Our target is the molybdopterin synthase sulfur carrier subunit from Synechococcus.

Target sequence: MTTATVRVLLFGRLREEHGWRERRVELPRPATTAAQLQEALGIHCPGLRWAVNQDFAPPDHLLQPDDELAFLPPITGG

Starting nanobody, numbered sequentially along the chain: QVQLQESGGGLVQAGGSLRLTCALSERDGYLERLGWFRQPPGKEREFVASLMWSGDTTHYTDSVKGRFTISRDNAENTLYLQMNSLKTEDTAVYYCAALWPIPGNFFIFSWYWGQGTQVTVSS

Modelled complex:
């Protein structure tokens, strides 16, 4: 395998909507941001936050090989 | 081994329409997602539209919403992109893409790409 992959983690309702919680996914281009990978995977959620390697990250964060990217929907009270 | 082949590109006036076609050489039940990306001159490849293999859920980048429609014909293993109201900024090489698990490891998903088809929108 000659291309970079990252671990993608879904939390909250995203797990139910997509039917999975974790996958390793090849980046669709060498320079891929968190938001770009989200879009390519069809993940859409108002108020979504991103975490890379367990630290909150902006949507324009450039992903590196073997990064862990988590998509965190807003927490609802109820 | 899947192969993707695009067609339907060409030169078109702004405001015009084109329909892109992507033929897949094979398909199985592990196919996750089909989509279109494009690479404008001097820029990086960017997402355009995709559909989920299961359930036909579609997604579009904001700049094409309302103008482009992605669809498929499972009987013919074909993905389409109908592009209406074309603008000069839509000029790009358009790539068909499939997201699929790699052979031998269903936890790793890779993108498989076509060769690209040039779309040029003149003013």
């Amino acid at each position: 395998m000659t291309t970079a992959t990252v671990r993608v983690l879904l939390f909250g309702r995203l797990r139910e909507e997509h039917g999975w919680r974790e996958r390793r996914v090849e980046l669709p281009r060498p320079a891929t941001t968190a938001a770009q990978l989200q879009e390519a995977l069809g993940i859409h959620c108002p108020g979504l936050r991103w975490a890379v390697n367990q630290d909150f990250a902006p949507p324009d964060h450039l992903l590196q090989p073997d990064d862990e990217l988590a998509f965190l929907p807003p927490i609802t009270g109820g | 081994q899947v192969q993707l082949q695009e067609s339907g590109g060409g030169l078109v006036q702004a405001g015009g329409s084109l329909r892109l076609t992507c033929a897949l050489s094979e398909r199985d039940g592990y196919l996750e997602r089909l989509g279109w990306f494009r690479q404008p001159p001097g820029k990086e490849r960017e997402f355009v539209a995709s559909l989920m293999w299961s359930g036909d859920t579609t997604h579009y980048t904001d700049s094409v919403k309302g103008r482009f429609t992605i669809s498929r014909d499972n009987a013919e293993n074909t993905l389409y992109l109908q592009m209406n109201s074309l603008k000069t900024e839509d000029t790009a090489v358009y790539y068909c893409a499939a997201l699929w698990p790699i052979p031998g490891n269903f936890f790793i998903f890779s993108w498989y790409w076509g060769q690209g088809t040039q779309v040029t929108v003149s003013s």

Nothing here is measured in a lab: every structure and every outcome is a computer prediction.

## Step 1: Arg33 and Trp111

We begin with Arg33→Asn/Trp111→Met. The binder's Arg33, in CDR1, packs against target Leu41 and hydrogen-bonds to its backbone. Trp111, in CDR3, hydrogen-bonds with target Glu26 and lies against Glu26, Pro28 and Ala40.

The pair ranks worse than our baseline, the starting design. The nanobody docks differently, with Asn33 reaching target His18, Gly19 and Trp20, and Met111 touching Leu41. Either lost side chain may have helped fix the original orientation.

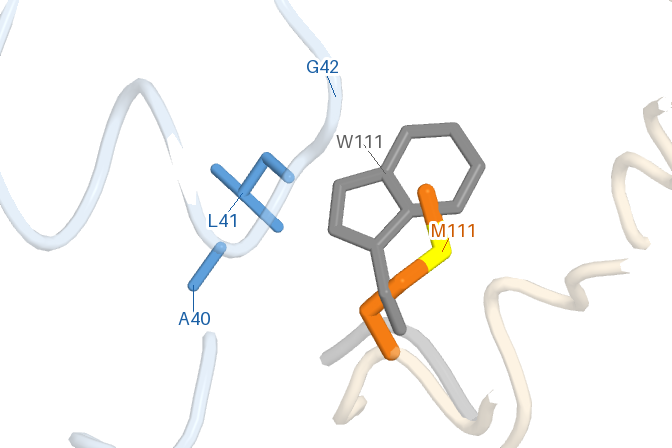
Trp111→Met near Ala40, Leu41 and Gly42, with the old binder laid onto the new pose; old side chains are gray, new ones orange and target residues blue. In every panel, a dashed line is a polar contact in that particular model; the text follows the consensus of the predictions, so the two can differ.

## Step 2: Ser110

Next is Ser110→Gly, at a CDR3 residue resting against target Glu26. The ranking hardly moves, so we keep the baseline. Glycine only grazes Glu26, suggesting that serine's contact contributes little.

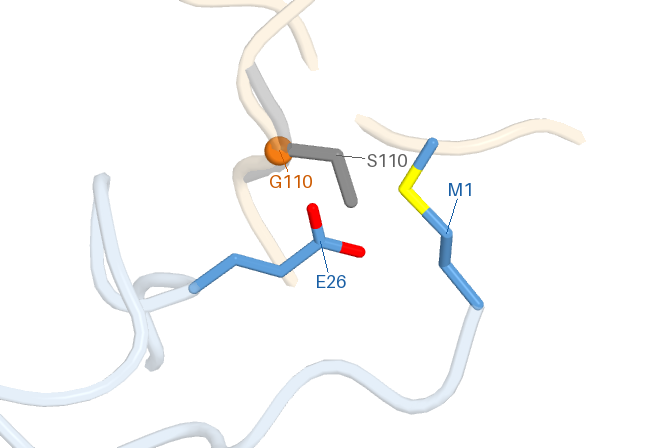
Ser110→Gly beside target Met1 and Glu26.

## Step 3: Phe109 and Trp111

Now take Phe109→Leu/Trp111→Met. Phe109 packs against target Arg23 and Val25 while pairing its backbone with Arg24 and Glu26; Trp111 covers Pro28 and Ala40.

This comes out far behind, with no reliable docking. Both designs with Met111 have fallen behind, which casts suspicion on it without isolating it.

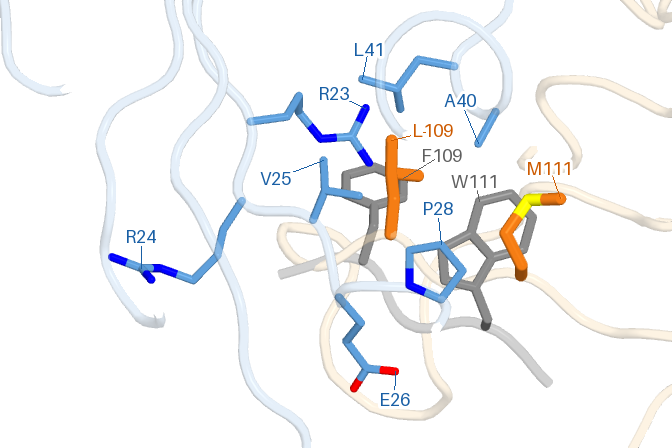
Phe109→Leu/Trp111→Met with target Arg23 through Glu26, Pro28, Ala40 and Leu41.

## Step 4: Glu32 and Phe107

In Glu32→Val/Phe107→Asn, we change CDR1's salt bridge to target Arg23 and a CDR3 residue whose backbone bonds to Arg24's. The design ranks worse, and its placement is uncertain. Valine cannot form a salt bridge, a plausible cost, though two things changed.

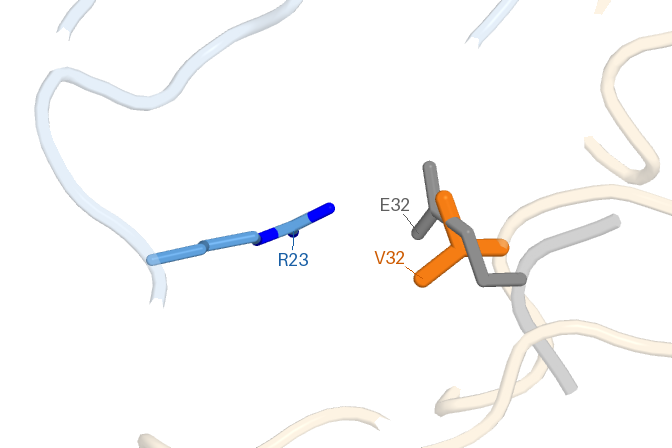
Glu32→Val near target Arg23.

## Step 5: Glu32 and Ile108

Glu32→Gln/Ile108→Met alters that same salt bridge, along with a CDR3 side chain lying against target Arg24. It comes out behind. Gln32 still hydrogen-bonds to Arg23, and Met108 touches both Arg24 and Thr5. Perhaps the extra packing cannot repay the lost charge pairing.

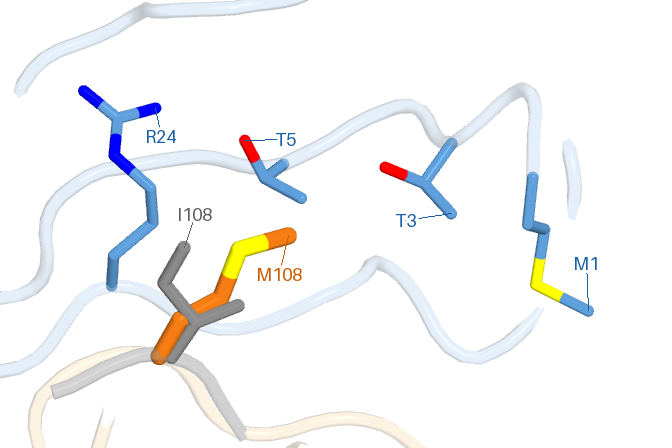
Ile108→Met among target Met1, Thr3, Thr5 and Arg24.

## Step 6: Phe109 and Ser110

Consider Phe109→Glu/Ser110→Lys, where the old residues touch target Arg23 and Val25, and Glu26, respectively. The result ranks far worse, without a trustworthy pose. The charges look complementary on paper, but a carboxylate probably sits poorly against nonpolar Val25.

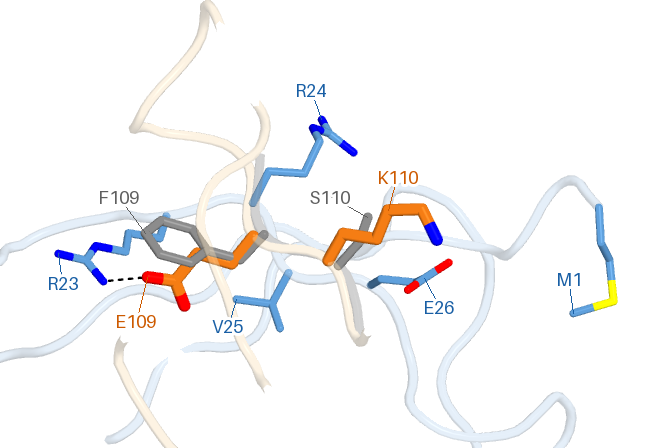
Phe109→Glu/Ser110→Lys alongside target Met1 and Arg23 through Glu26.

## Step 7: Leu99

Leu99→Tyr changes a CDR3 residue that only brushes target Val25 and Leu41. This single substitution comes out far behind, and no clear binding mode emerges. Light contact need not mean spare room: the ring may crowd the interface or the loop itself.

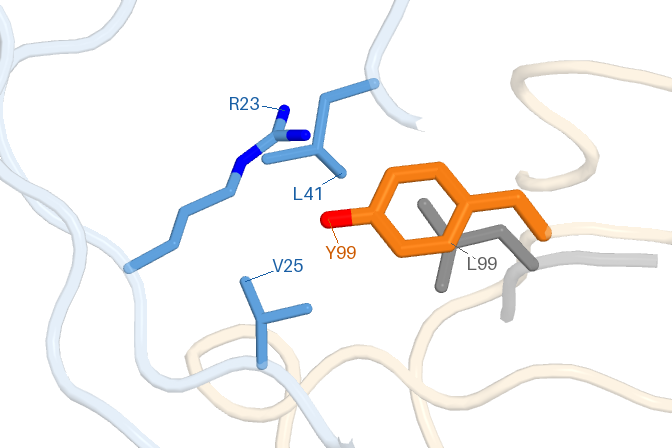
Leu99→Tyr near target Arg23, Val25 and Leu41.

## Step 8: Leu99 again

What about Leu99→Ile, beside the same two target residues? It ranks worse. Isoleucine brushes them just as lightly, while the binder's Arg33 gains contact with target Gly42 and Ser110 loses its packing on Glu26. The contacts give no clear explanation; branching nearer the backbone may disturb CDR3.

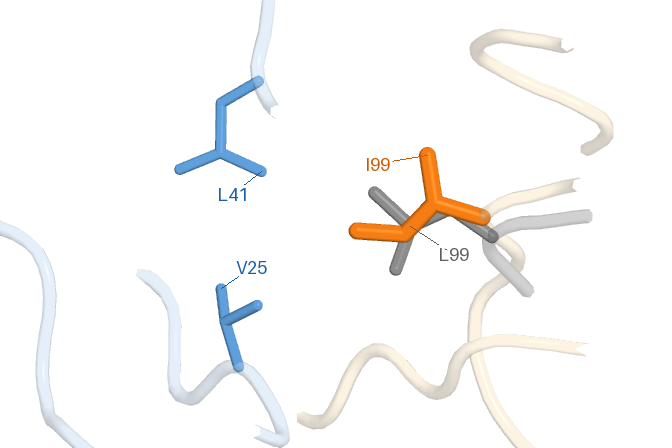
Leu99→Ile beside target Val25 and Leu41.

## Step 9: Leu99 and Phe107

Leu99→Ile/Phe107→Gly combines that substitution with one at the backbone link to target Arg24. The prediction puts it behind, with no dependable pose. Glycine might loosen the loop, but Ile99 already carries a cost alone.

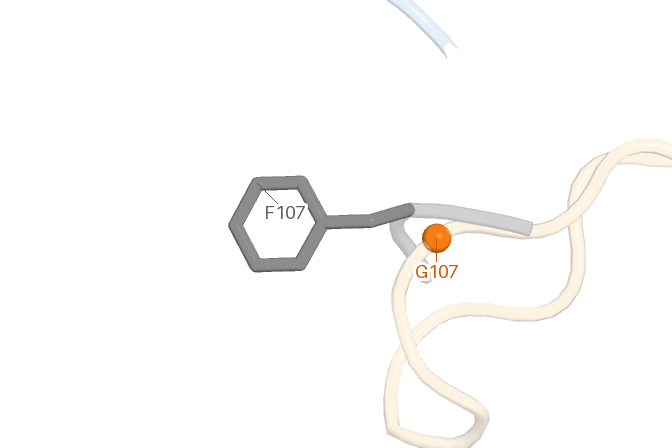
Phe107→Gly, with no target residue close enough to draw.

## Step 10: Arg33 and Ser110

With Arg33→Ser/Ser110→Arg, we revisit the contacts to target Leu41 and Glu26. This design ranks worse. Ser33 makes no steady contact, and Arg110 packs against Glu26 without forming a salt bridge. Serine is probably too short to reach Leu41.

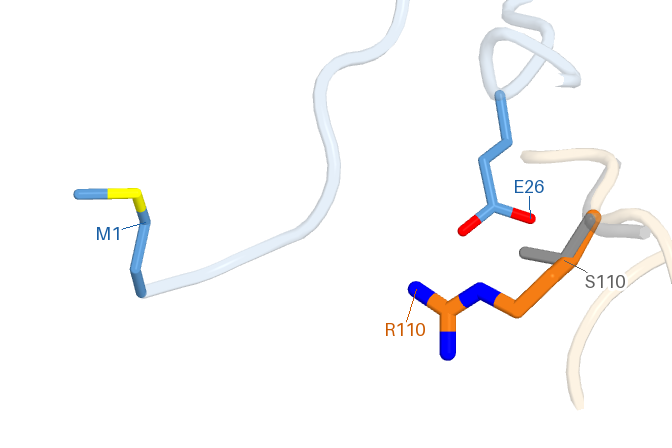
Ser110→Arg beside target Met1 and Glu26.

## Step 11: Ser50 and Trp111

Ser50→Asp/Trp111→Arg replaces a CDR2 residue grazing target Ala40 and the tryptophan spanning Glu26, Pro28 and Ala40. It lands far behind, and the docking is unresolved. Burying either charge against the nonpolar proline and alanine patch could be costly.

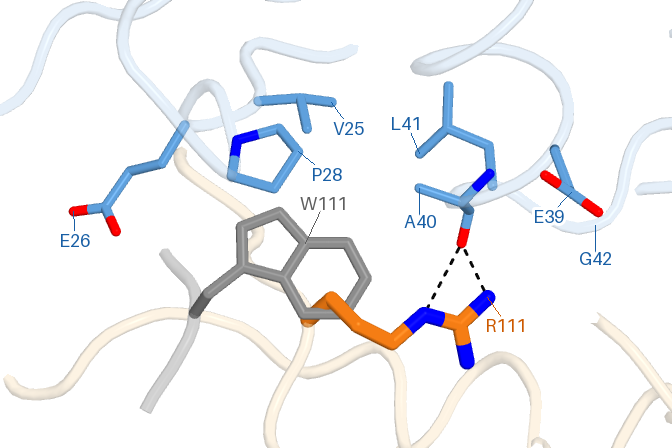
Trp111→Arg amid target Val25, Glu26, Pro28 and Glu39 through Gly42.

## Step 12: Arg33 and Ile108

Now Arg33→Lys/Ile108→Val, at the residues touching target Leu41 and Arg24. The pair ranks worse. Both replacements keep those contacts, although the binder's His59 shifts from target Gly42 to Glu39, losing a hydrogen bond. That shift may matter, but the cause is unclear.

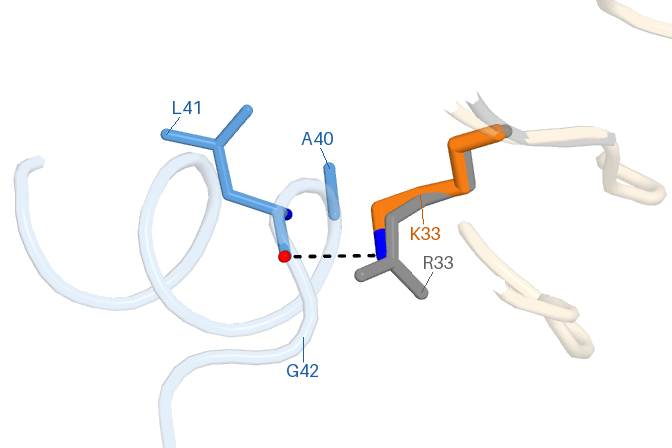
Arg33→Lys near target Ala40, Leu41 and Gly42.

## Step 13: Glu32 and Leu99

Glu32→Phe/Leu99→Ala changes the partner of target Arg23 and the leucine near Val25 and Leu41. It comes out far behind, with no credible pose. The missing charge, a cavity left by alanine, or both could be responsible.

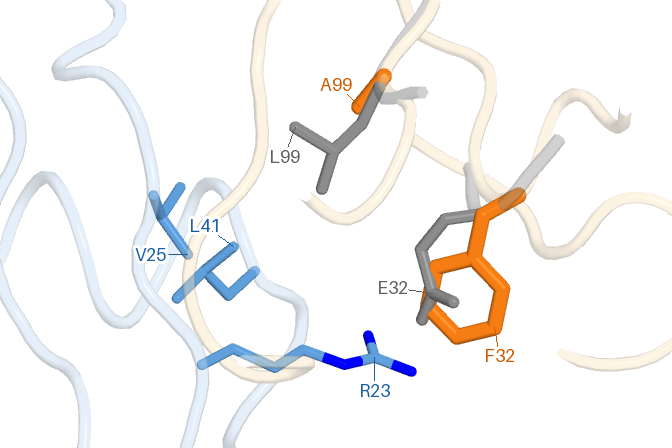
Glu32→Phe/Leu99→Ala, laid onto the earlier design's pose, with target Arg23, Val25 and Leu41.

## Step 14: Leu99 and Trp111

In Leu99→Ile/Trp111→Tyr, the leucine near target Val25 changes along with the ring over Pro28 and Ala40. The design ranks far worse and cannot be placed reliably. Ile99 alone cost less, so tyrosine seems a poor stand-in for the broader tryptophan, at least in this combination.

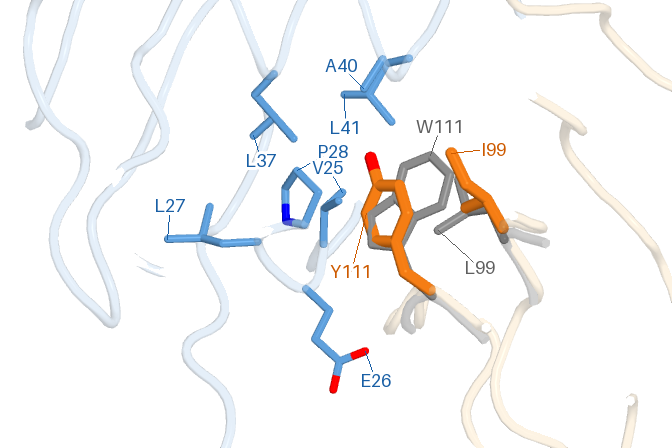
Leu99→Ile/Trp111→Tyr with target Val25 through Pro28, Leu37, Ala40 and Leu41.

## Step 15: Phe109

Here is Phe109→Leu alone, at the residue lying on target Arg23 and Val25. It ranks better and becomes the baseline.

Leucine keeps that packing and the backbone bonds to Arg24 and Glu26. The binder also gains hydrogen bonds from Glu32 to target Trp20 and from Phe106's backbone to Arg23. A smaller nonpolar side chain may let the loop settle more snugly. This also points to Met111 as the trouble in step 3.

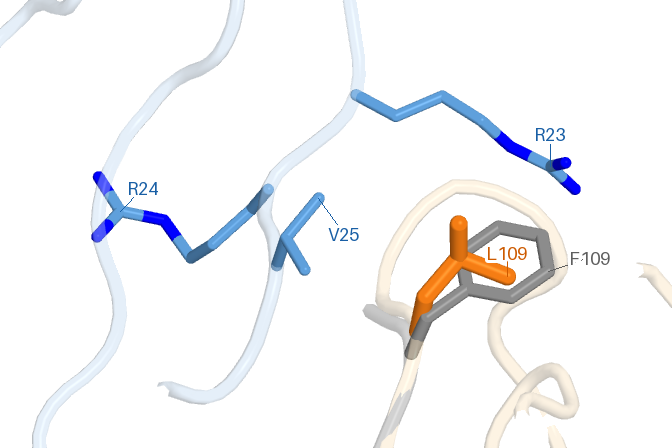
Phe109→Leu against target Arg23, Arg24 and Val25.

## Step 16: Phe107 and Ser110

On that baseline we make Phe107→Asn/Ser110→Leu. Phe107 bonds to target Arg24 through its backbone, and Ser110 now only skims Glu26.

The pair comes out ahead, and we carry both forward. Asn107 retains the backbone bond, while Leu110 packs against Glu26. Fuller packing could help, as could shedding a ring that made little contact; we cannot divide the credit.

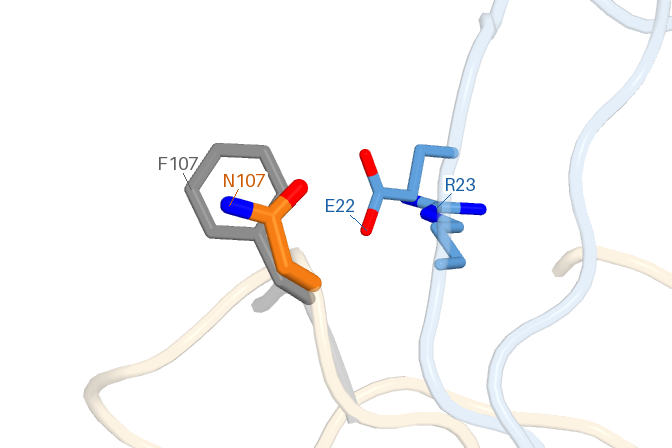
Phe107→Asn near target Glu22 and Arg23.

## Step 17: Leu99 and Asn107

Leu99→Tyr/Asn107→Asp again changes the light contact with target Val25 and Leu41, plus the residue paired with Arg24. It ranks far worse, with no convincing pose. Tyr99 did that alone in step 7, so we learn little about aspartate, though nearby target Glu22 might repel it.

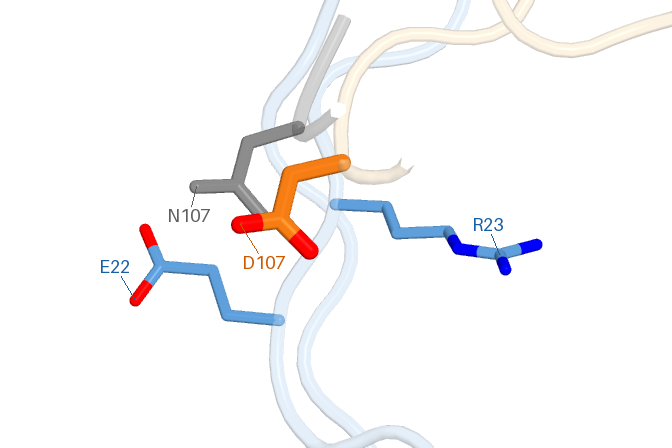
Asn107→Asp near target Glu22 and Arg23.

## Step 18: Met52 and Phe106

Next comes Met52→Arg/Phe106→Pro. In the baseline, CDR2's Met52 rests on target His18, and the backbone of CDR3's Phe106 bonds to Arg23.

This ranks better, giving us a new baseline. Pro106 keeps the bond, while Arg52 only grazes target Glu17 and His18. The binder's Glu32 loses its bond to Trp20, and His59 its packing on Gly42. These contacts don't explain the gain; proline may stiffen the loop, or arginine may be drawn toward Glu17.

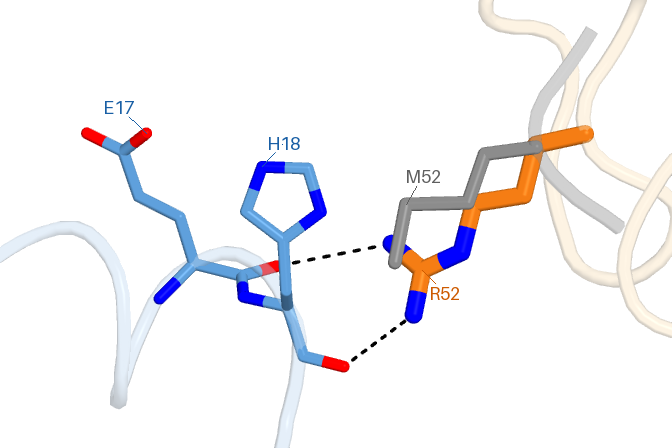
Met52→Arg near target Glu17 and His18.

## Step 19: Glu32 and Asn107

Glu32→Asn/Asn107→Phe changes the salt bridge to target Arg23 and the residue backbone-bonded to Arg24. It comes out behind, so the baseline stays. Phe107 keeps the backbone bond, but Asn32 scarcely reaches Arg23. The lost salt bridge is a likely cost, though the returning ring may contribute.

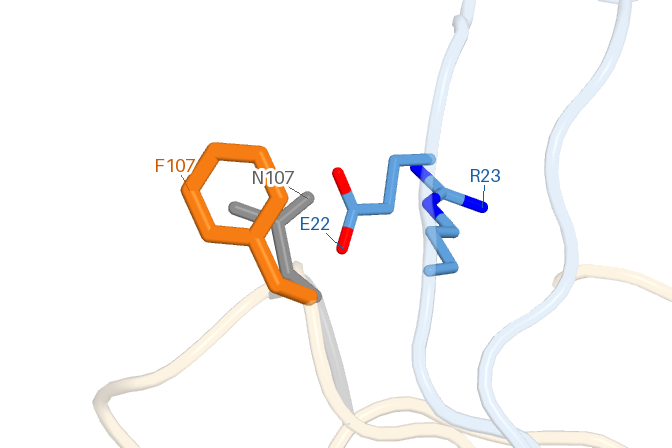
Asn107→Phe near target Glu22 and Arg23.

## What this target wants

The best design is the one from step 18, carrying Met52→Arg/Phe106→Pro/Phe107→Asn/Phe109→Leu/Ser110→Leu. It ranks far better than the start, with a confidently predicted interface.

Final sequence: QVQLQESGGGLVQAGGSLRLTCALSERDGYLERLGWFRQPPGKEREFVASLRWSGDTTHYTDSVKGRFTISRDNAENTLYLQMNSLKTEDTAVYYCAALWPIPGNPNILLWYWGQGTQVTVSS

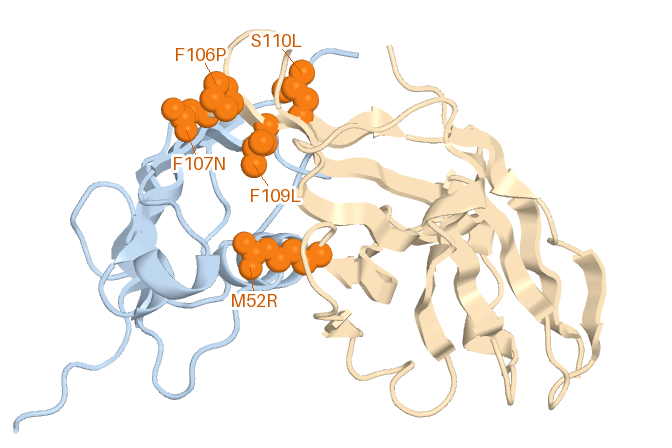
The whole final complex, with the target pale blue, the binder pale orange and side chains that differ from the start as orange spheres.

The predictions favor a CDR3 that runs along the target's strand from Arg23 to Glu26, held by backbone hydrogen bonds at binder positions 106, 107, 109 and 111. Give position 109 a nonpolar side chain, with leucine preferred to phenylalanine, and keep tryptophan at 111 over target Pro28 and Ala40. Asn107 with Leu110, and Arg52 with Pro106, are favored as pairs.

Around that core, the predictions favor the binder's Glu32 opposite target Arg23, Arg33 reaching Leu41, and leucine at 99. Every design replacing one of these fell behind, although only position 99 was tested alone. The final model also puts framework Phe37, Phe47 and Trp113 against the target's Pro28 and Ala40 patch, Glu44 and Arg45 at its Arg29, and His59 and Thr61 at its Glu39, though none of these binder residues was varied.

Avoid giving up the salt bridge, putting charges against the nonpolar patches, or reshaping position 99 just because it seems to touch so little.